The target is the mitochondrial complement component 1 Q subcomponent-binding protein from Myida, or possibly one domain of it. Its binding site combines an acidic loop, a neighboring strand and a helical surface where aspartates lie beside methionine and tyrosine. The binder is a helical miniprotein of 80 residues.

Target sequence: MSSSMLMTLRRNDQMCRVHRIEHTAKVHTELDAKLSEFIKDELSKEKESGGELKANGVEGWKVETDGTGVILTKSFKDESIKVEFDVNDTVDQYPEGLYDDPQQAEAESPALVSKPPFEVEIKKKSGRTLTFMCEFREQEMEGQPEEEEGVEDQFDIVEMRVDQPSDGVTKENFYSHSTSFMEGELYDMLMDMLDERGIDNKFINNLVNFASAHQHQLYITFLNKVHSFVKEK

Starting binder sequence: MSEEEREELLDRIEEIIREMLEAMKMPPEDAKREIDRLLKEYEEIEEILEENFPRRSVKQSKIRRALRRLLKKIEEKREQ

All structures and binding outcomes described here are computed predictions, not measurements. Residues numbered up to 80 belong to the binder, and those with higher numbers to the target. The binder initially meets the site with its third helix and the loop just before it. Each variant is built on, and compared with, the best design so far, called the current lead.

The first variant is R65H+R69Y, in the third helix. R65 forms salt bridges with target D153, D188 and D192 and lies against M191, while R69 pairs with D153 and hydrogen bonds to the V151 backbone. The prediction is a large reduction in binding. The model cannot place this variant reliably, so its contacts are unknown. Replacing long cations with mostly neutral rings probably leaves the aspartates without partners, although the two substitutions cannot be judged separately.

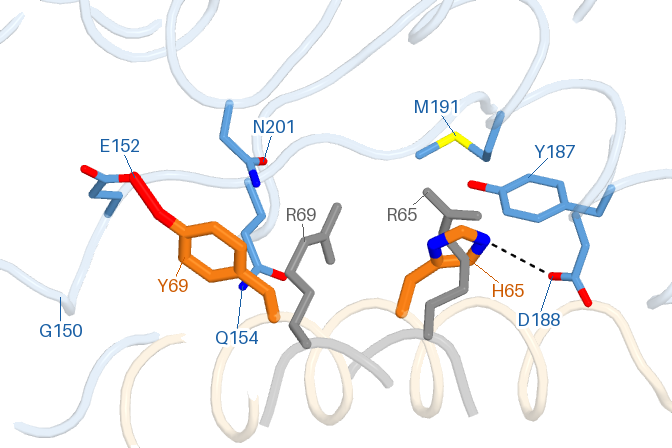
R65H+R69Y with target residues including E152, Y187, D188 and M191; old side chains are gray, new ones orange and target residues blue. Dashes in these pictures mark polar contacts in a single prediction; the description keeps to bonds found in a majority of the models.

R68K alters a third-helix arginine that bridges target D188 and D192. Per the model, binding moves neither up nor down. Lysine retains only the D188 salt bridge, suggesting that reaching both aspartates is unnecessary here. The starting design remains the current lead.

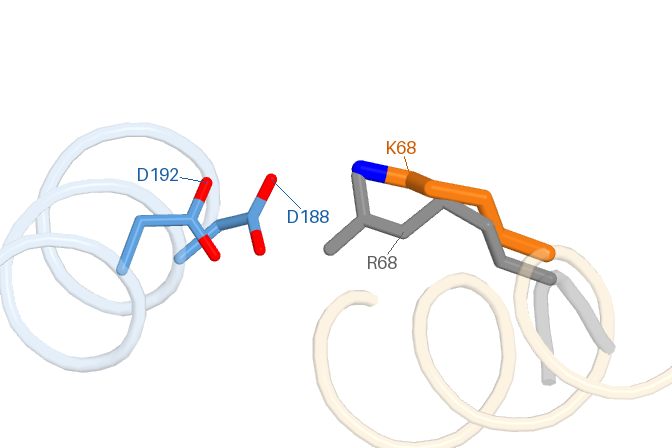
R68K with target D188 and D192.

S57I changes a loop serine that only grazes target M182 and G184. Benchmarked against the current lead, the variant ranks lower for predicted binding. Isoleucine makes just a slight contact with G184, and the neighboring R56 loses its backbone hydrogen bond to target E183. The bulky, branched side chain may shift the loop while adding no useful packing.

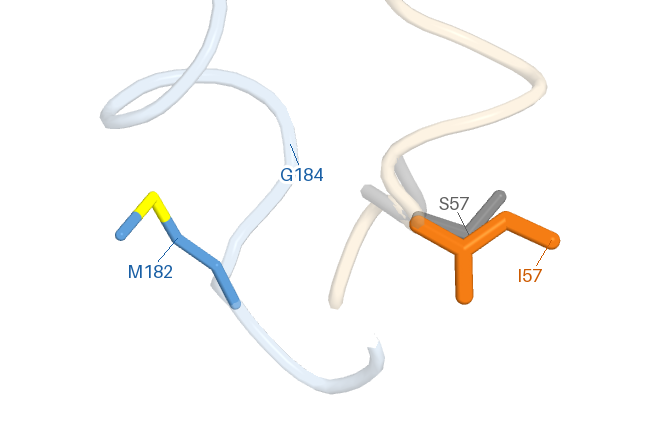
S57I with target M182 and G184.

L70A shortens a third-helix leucine that rests on target V151. The model calls binding essentially unchanged. Alanine hardly reaches V151, but L21 of the binder's first helix now contacts that valine, which may compensate. The substitution is not retained.

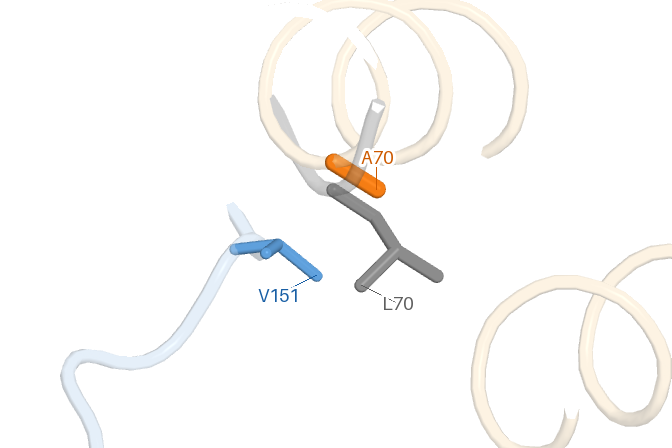
L70A with target V151.

E14L+K73R involves two helices. E14, in the first, has no consistent target contact, and K73, in the third, lies against target V151. Relative to the current lead, modelled binding moves upward, and this variant takes its place. R73 hydrogen bonds to the backbone of target E149 and G150, while L14 brushes E140 and M141. Binder R18 also gains a hydrogen bond to the E140 backbone and contact with M141, though R69 no longer packs against D153.

Arginine's guanidinium group suits exposed backbone carbonyls, and removing a glutamate may let the first helix approach the acidic loop. Either or both could account for the gain.

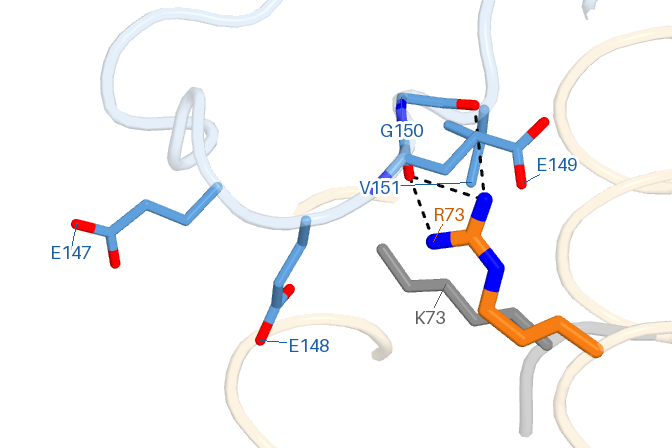
K73R with the target loop from E147 to V151.

S61A removes the hydroxyl from a third-helix serine that sits against target G184 and hydrogen bonds to its backbone. The variant ranks above the current lead for predicted binding and is carried forward. A61 still packs against G184, although R56 stops doing so. The contacts alone do not explain the gain. Alanine favors helices more than serine does, and its methyl group may fit this close approach without the cost of burying a polar group.

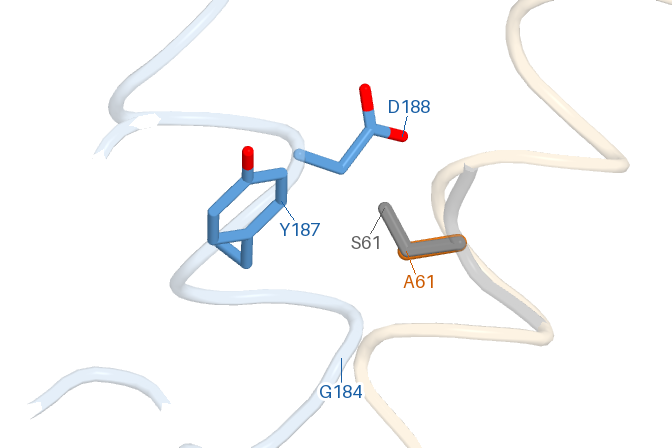
S61A with target G184, Y187 and D188.

S57P returns to the loop serine that lightly touches target M182 and G184. The predicted effect on binding is negligible, and the current lead stands. Proline keeps the same light contacts. Its compact ring apparently fits the loop where the branched isoleucine did not.

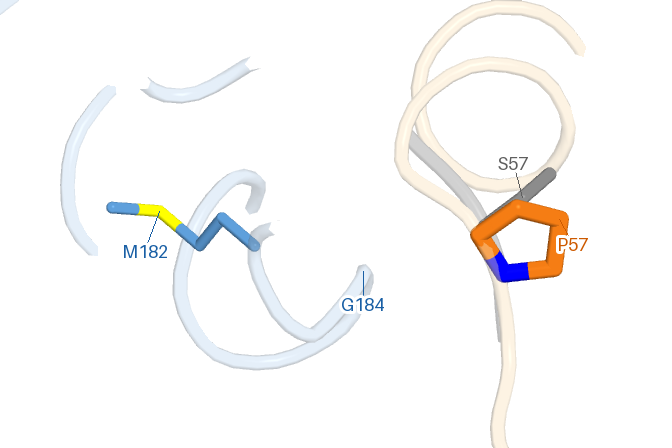
S57P with target M182 and G184.

In R55K+R65H, the loop residue R55 starts against target E183. R65 engages D153, D188, D192 and M191, and in the current lead also hydrogen bonds to the D188 backbone. Per the model, binding falls steeply. No dependable arrangement of the complex emerges. R55K preserves charge, whereas R65H appeared in the earlier collapse, so suspicion falls on position 65 without excluding a contribution from position 55.

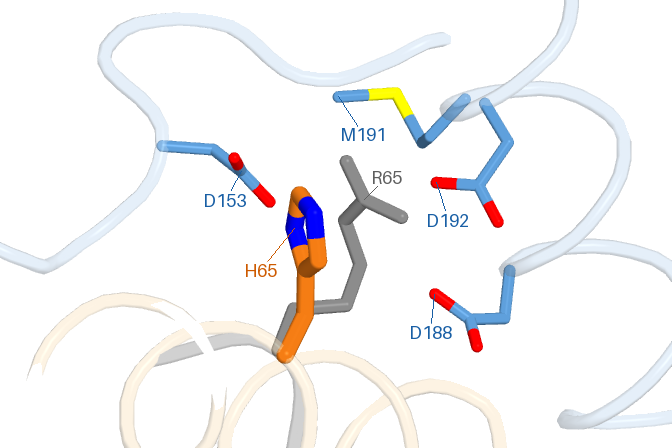
R65H with target D153, D188, M191 and D192.

K59R replaces a third-helix lysine that makes no sustained contact with the target. Benchmarked against the current lead, it ranks higher for predicted binding and becomes the new lead. R59 forms a salt bridge with target E140, and binder L14 now packs against the same glutamate. Since the charge is unchanged, the likely advantage is arginine's longer reach and broader hydrogen-bonding tip, which may steady this part of the acidic loop.

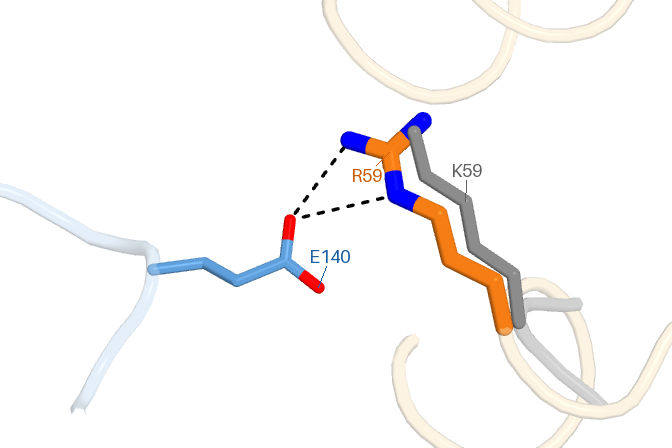
K59R with target E140.

I74V trims a third-helix isoleucine that has no regular target partner. The model predicts no real change in binding. Valine likewise stays clear of the target, and binder L70 loses its contact with V151. As with L70A, that contact appears dispensable, and the current lead is kept.

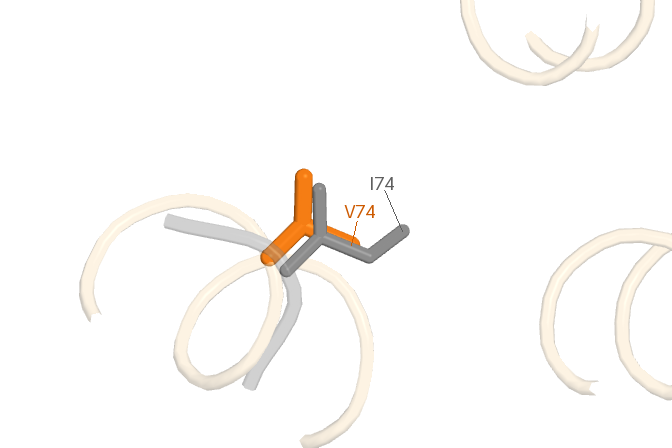
I74V, with no target residue near enough to be drawn.

R56L changes a loop arginine whose side chain pairs with target E185 and whose backbone hydrogen bonds to E183 and G184. Modelled binding holds level with the current lead. Leucine preserves the backbone bonds and lies against G184 and E185, while the E185 salt bridge and the R68 bridge to D192 disappear. This position seems to work mainly through its backbone.

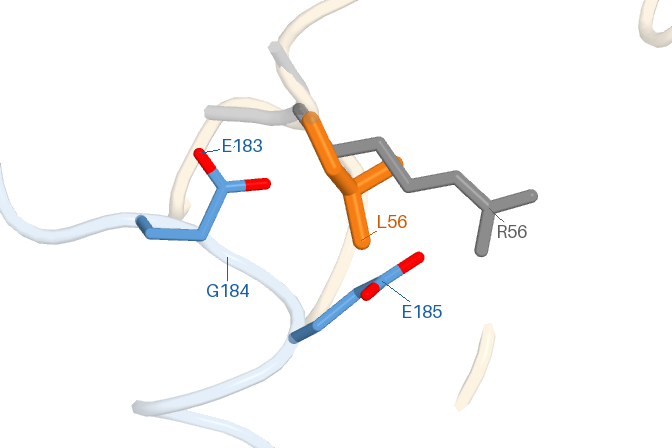
R56L with target E183, G184 and E185.

R56M+S57P alters that same arginine, bonded to target E183, G184 and E185, together with the serine that skims M182 and G184. The variant ranks alongside the current lead for predicted binding and is not adopted. M56 keeps the backbone bonds and rests on G184 and E185, while P57 just reaches G184. Again the loop appears tolerant as long as its backbone stays attached.

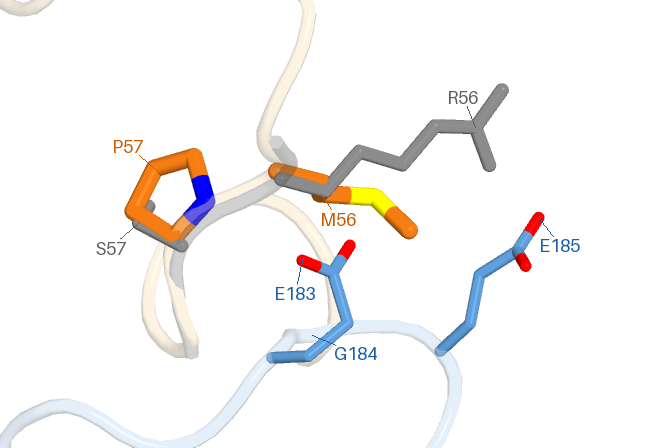
R56M+S57P with target E183, G184 and E185.

K62N acts on a third-helix lysine in mixed surroundings: it pairs with target D156 and lies against Y187, but is also near the positive R137. The prediction is that binding stays about the same. Asparagine only grazes these residues and D153, and the contacts of L14 with M141 and of R65 packing on D153 lapse. Relief from repulsion may offset the lost salt bridge.

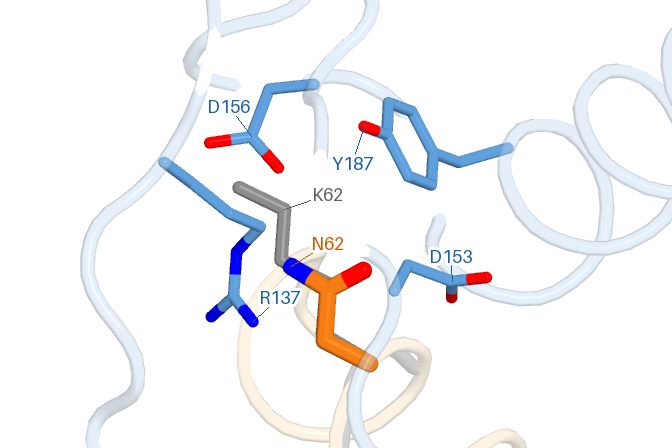
K62N with target R137, D153, D156 and Y187.

R68K is now made in the current lead, where R68 still spans target D188 and D192. Per the model, binding moves appreciably in neither direction. Lysine again holds only D188, and L14 slips off M141. The repeated result suggests that the D192 bridge from this position adds little.

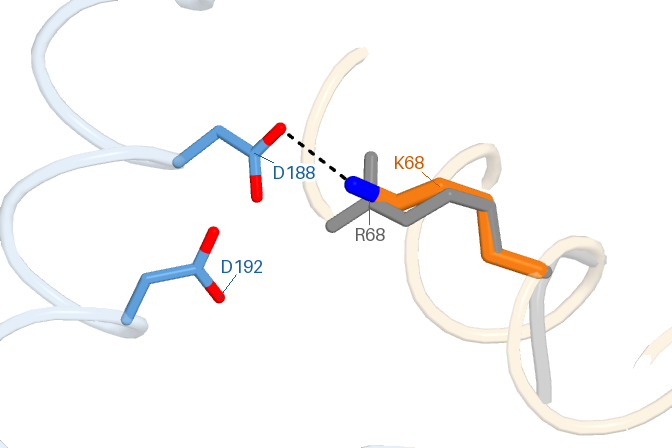
R68K with target D188 and D192.

R18I replaces a first-helix arginine that rests against target M141. Benchmarked against the current lead, the variant ranks equally for predicted binding. Isoleucine contacts M141 and G143, and binder L21 gains contacts with Q144, P145 and E148. Additional contacts need not mean an improvement, perhaps because holding a flexible loop in place has its own cost.

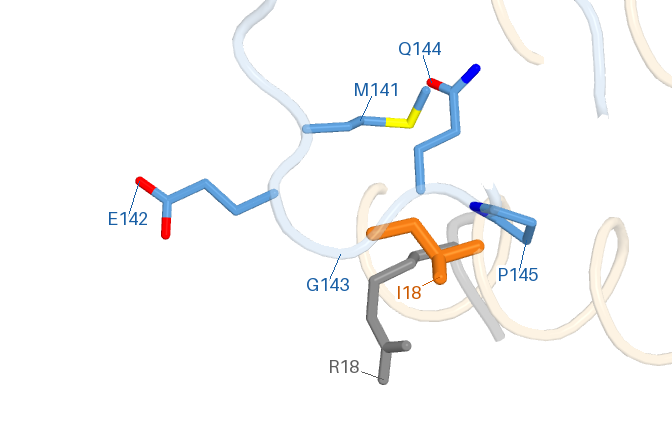
R18I with the target loop from M141 to P145.

K62R revisits the lysine that binds target D156 and lies beside Y187 and R137. The model finds no meaningful effect on binding. Arginine keeps the D156 salt bridge but packs against the like-charged R137 instead of Y187, and L14 loses M141. Attraction and repulsion plausibly remain balanced, consistent with the result for asparagine. The current lead is unchanged.

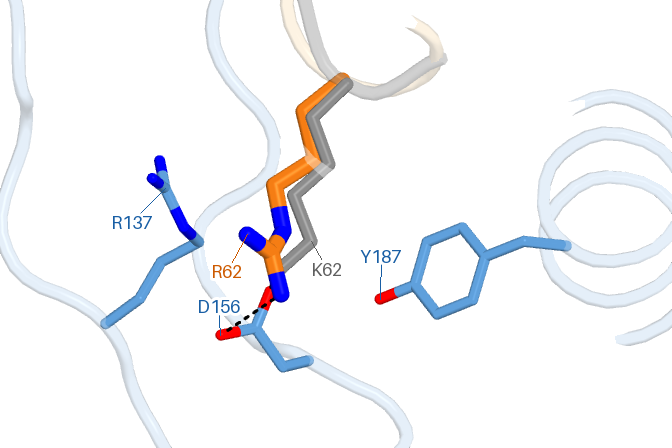
K62R with target R137, D156 and Y187.

L14N+R65W changes the leucine lying against target E140 and M141 and the arginine held among D153, D188, D192 and M191. Modelled binding drops far below that of the current lead. The binder's position becomes too uncertain to assign contacts. Tryptophan is bulky and cannot neutralize the aspartates, while asparagine gives up a nonpolar surface. Every variant lacking R65 fares this badly, although each also carries another substitution.

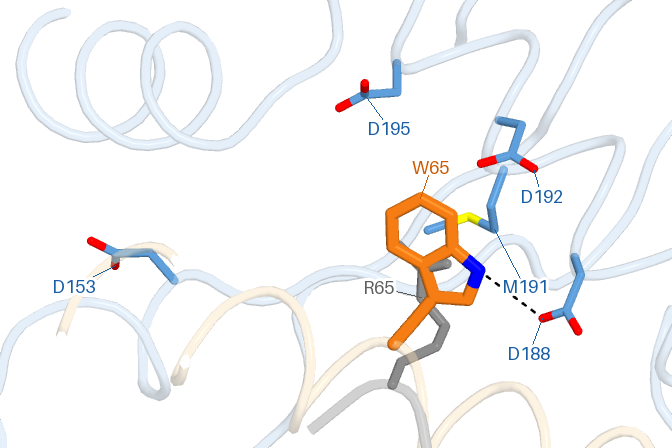
R65W with target D153, D188, M191, D192 and D195.

R56N puts a short polar side chain in place of the loop arginine that pairs with target E185 and binds E183 and G184 through its backbone. The variant ties with the current lead for predicted binding. The backbone bonds survive, while the E185 salt bridge, the R68 bridge to D192 and the L14 contact with M141 are lost. Together with leucine and methionine, asparagine indicates that side-chain identity matters little here.

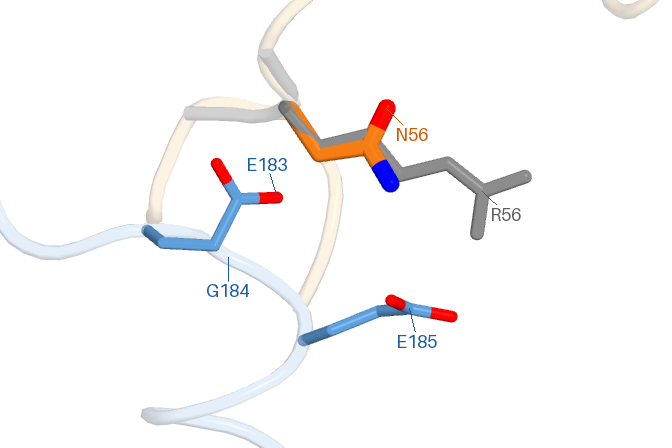
R56N with target E183, G184 and E185.

The best design overall carries E14L+K59R+S61A+K73R. It ranks far above the starting design for predicted binding, and its interface is modelled with confidence.

Final binder sequence: MSEEEREELLDRILEIIREMLEAMKMPPEDAKREIDRLLKEYEEIEEILEENFPRRSVRQAKIRRALRRLLKRIEEKREQ

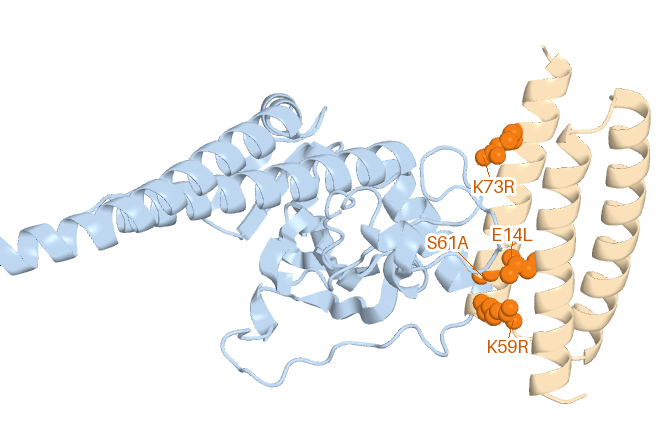
The final complex, with the target in pale blue, the binder in pale orange and side chains that differ from the start as orange spheres.

Against this target, the predictions favor a positively charged helix facing the acidic surface. R65 appears central, engaging target D153, D188 and D192, with R69 beside it on D153 and the V151 backbone. Arginine is preferred to lysine at position 59, where it reaches E140. L14 against E140 and M141 and R73 on the backbone of E149 and G150 are favored as a pair. Alanine is preferred to serine at position 61, opposite G184, while V58 supplies nonpolar contact with M182 and Y187.

The binder's loop should keep its backbone hydrogen bonds to target E183 and G184, which several side chains at position 56 allow. Positions 18, 62, 68, 70 and 74 also tolerate the substitutions tried. The predictions argue against isoleucine at position 57 and, most strongly, against variants that exchange R65 for an aromatic ring.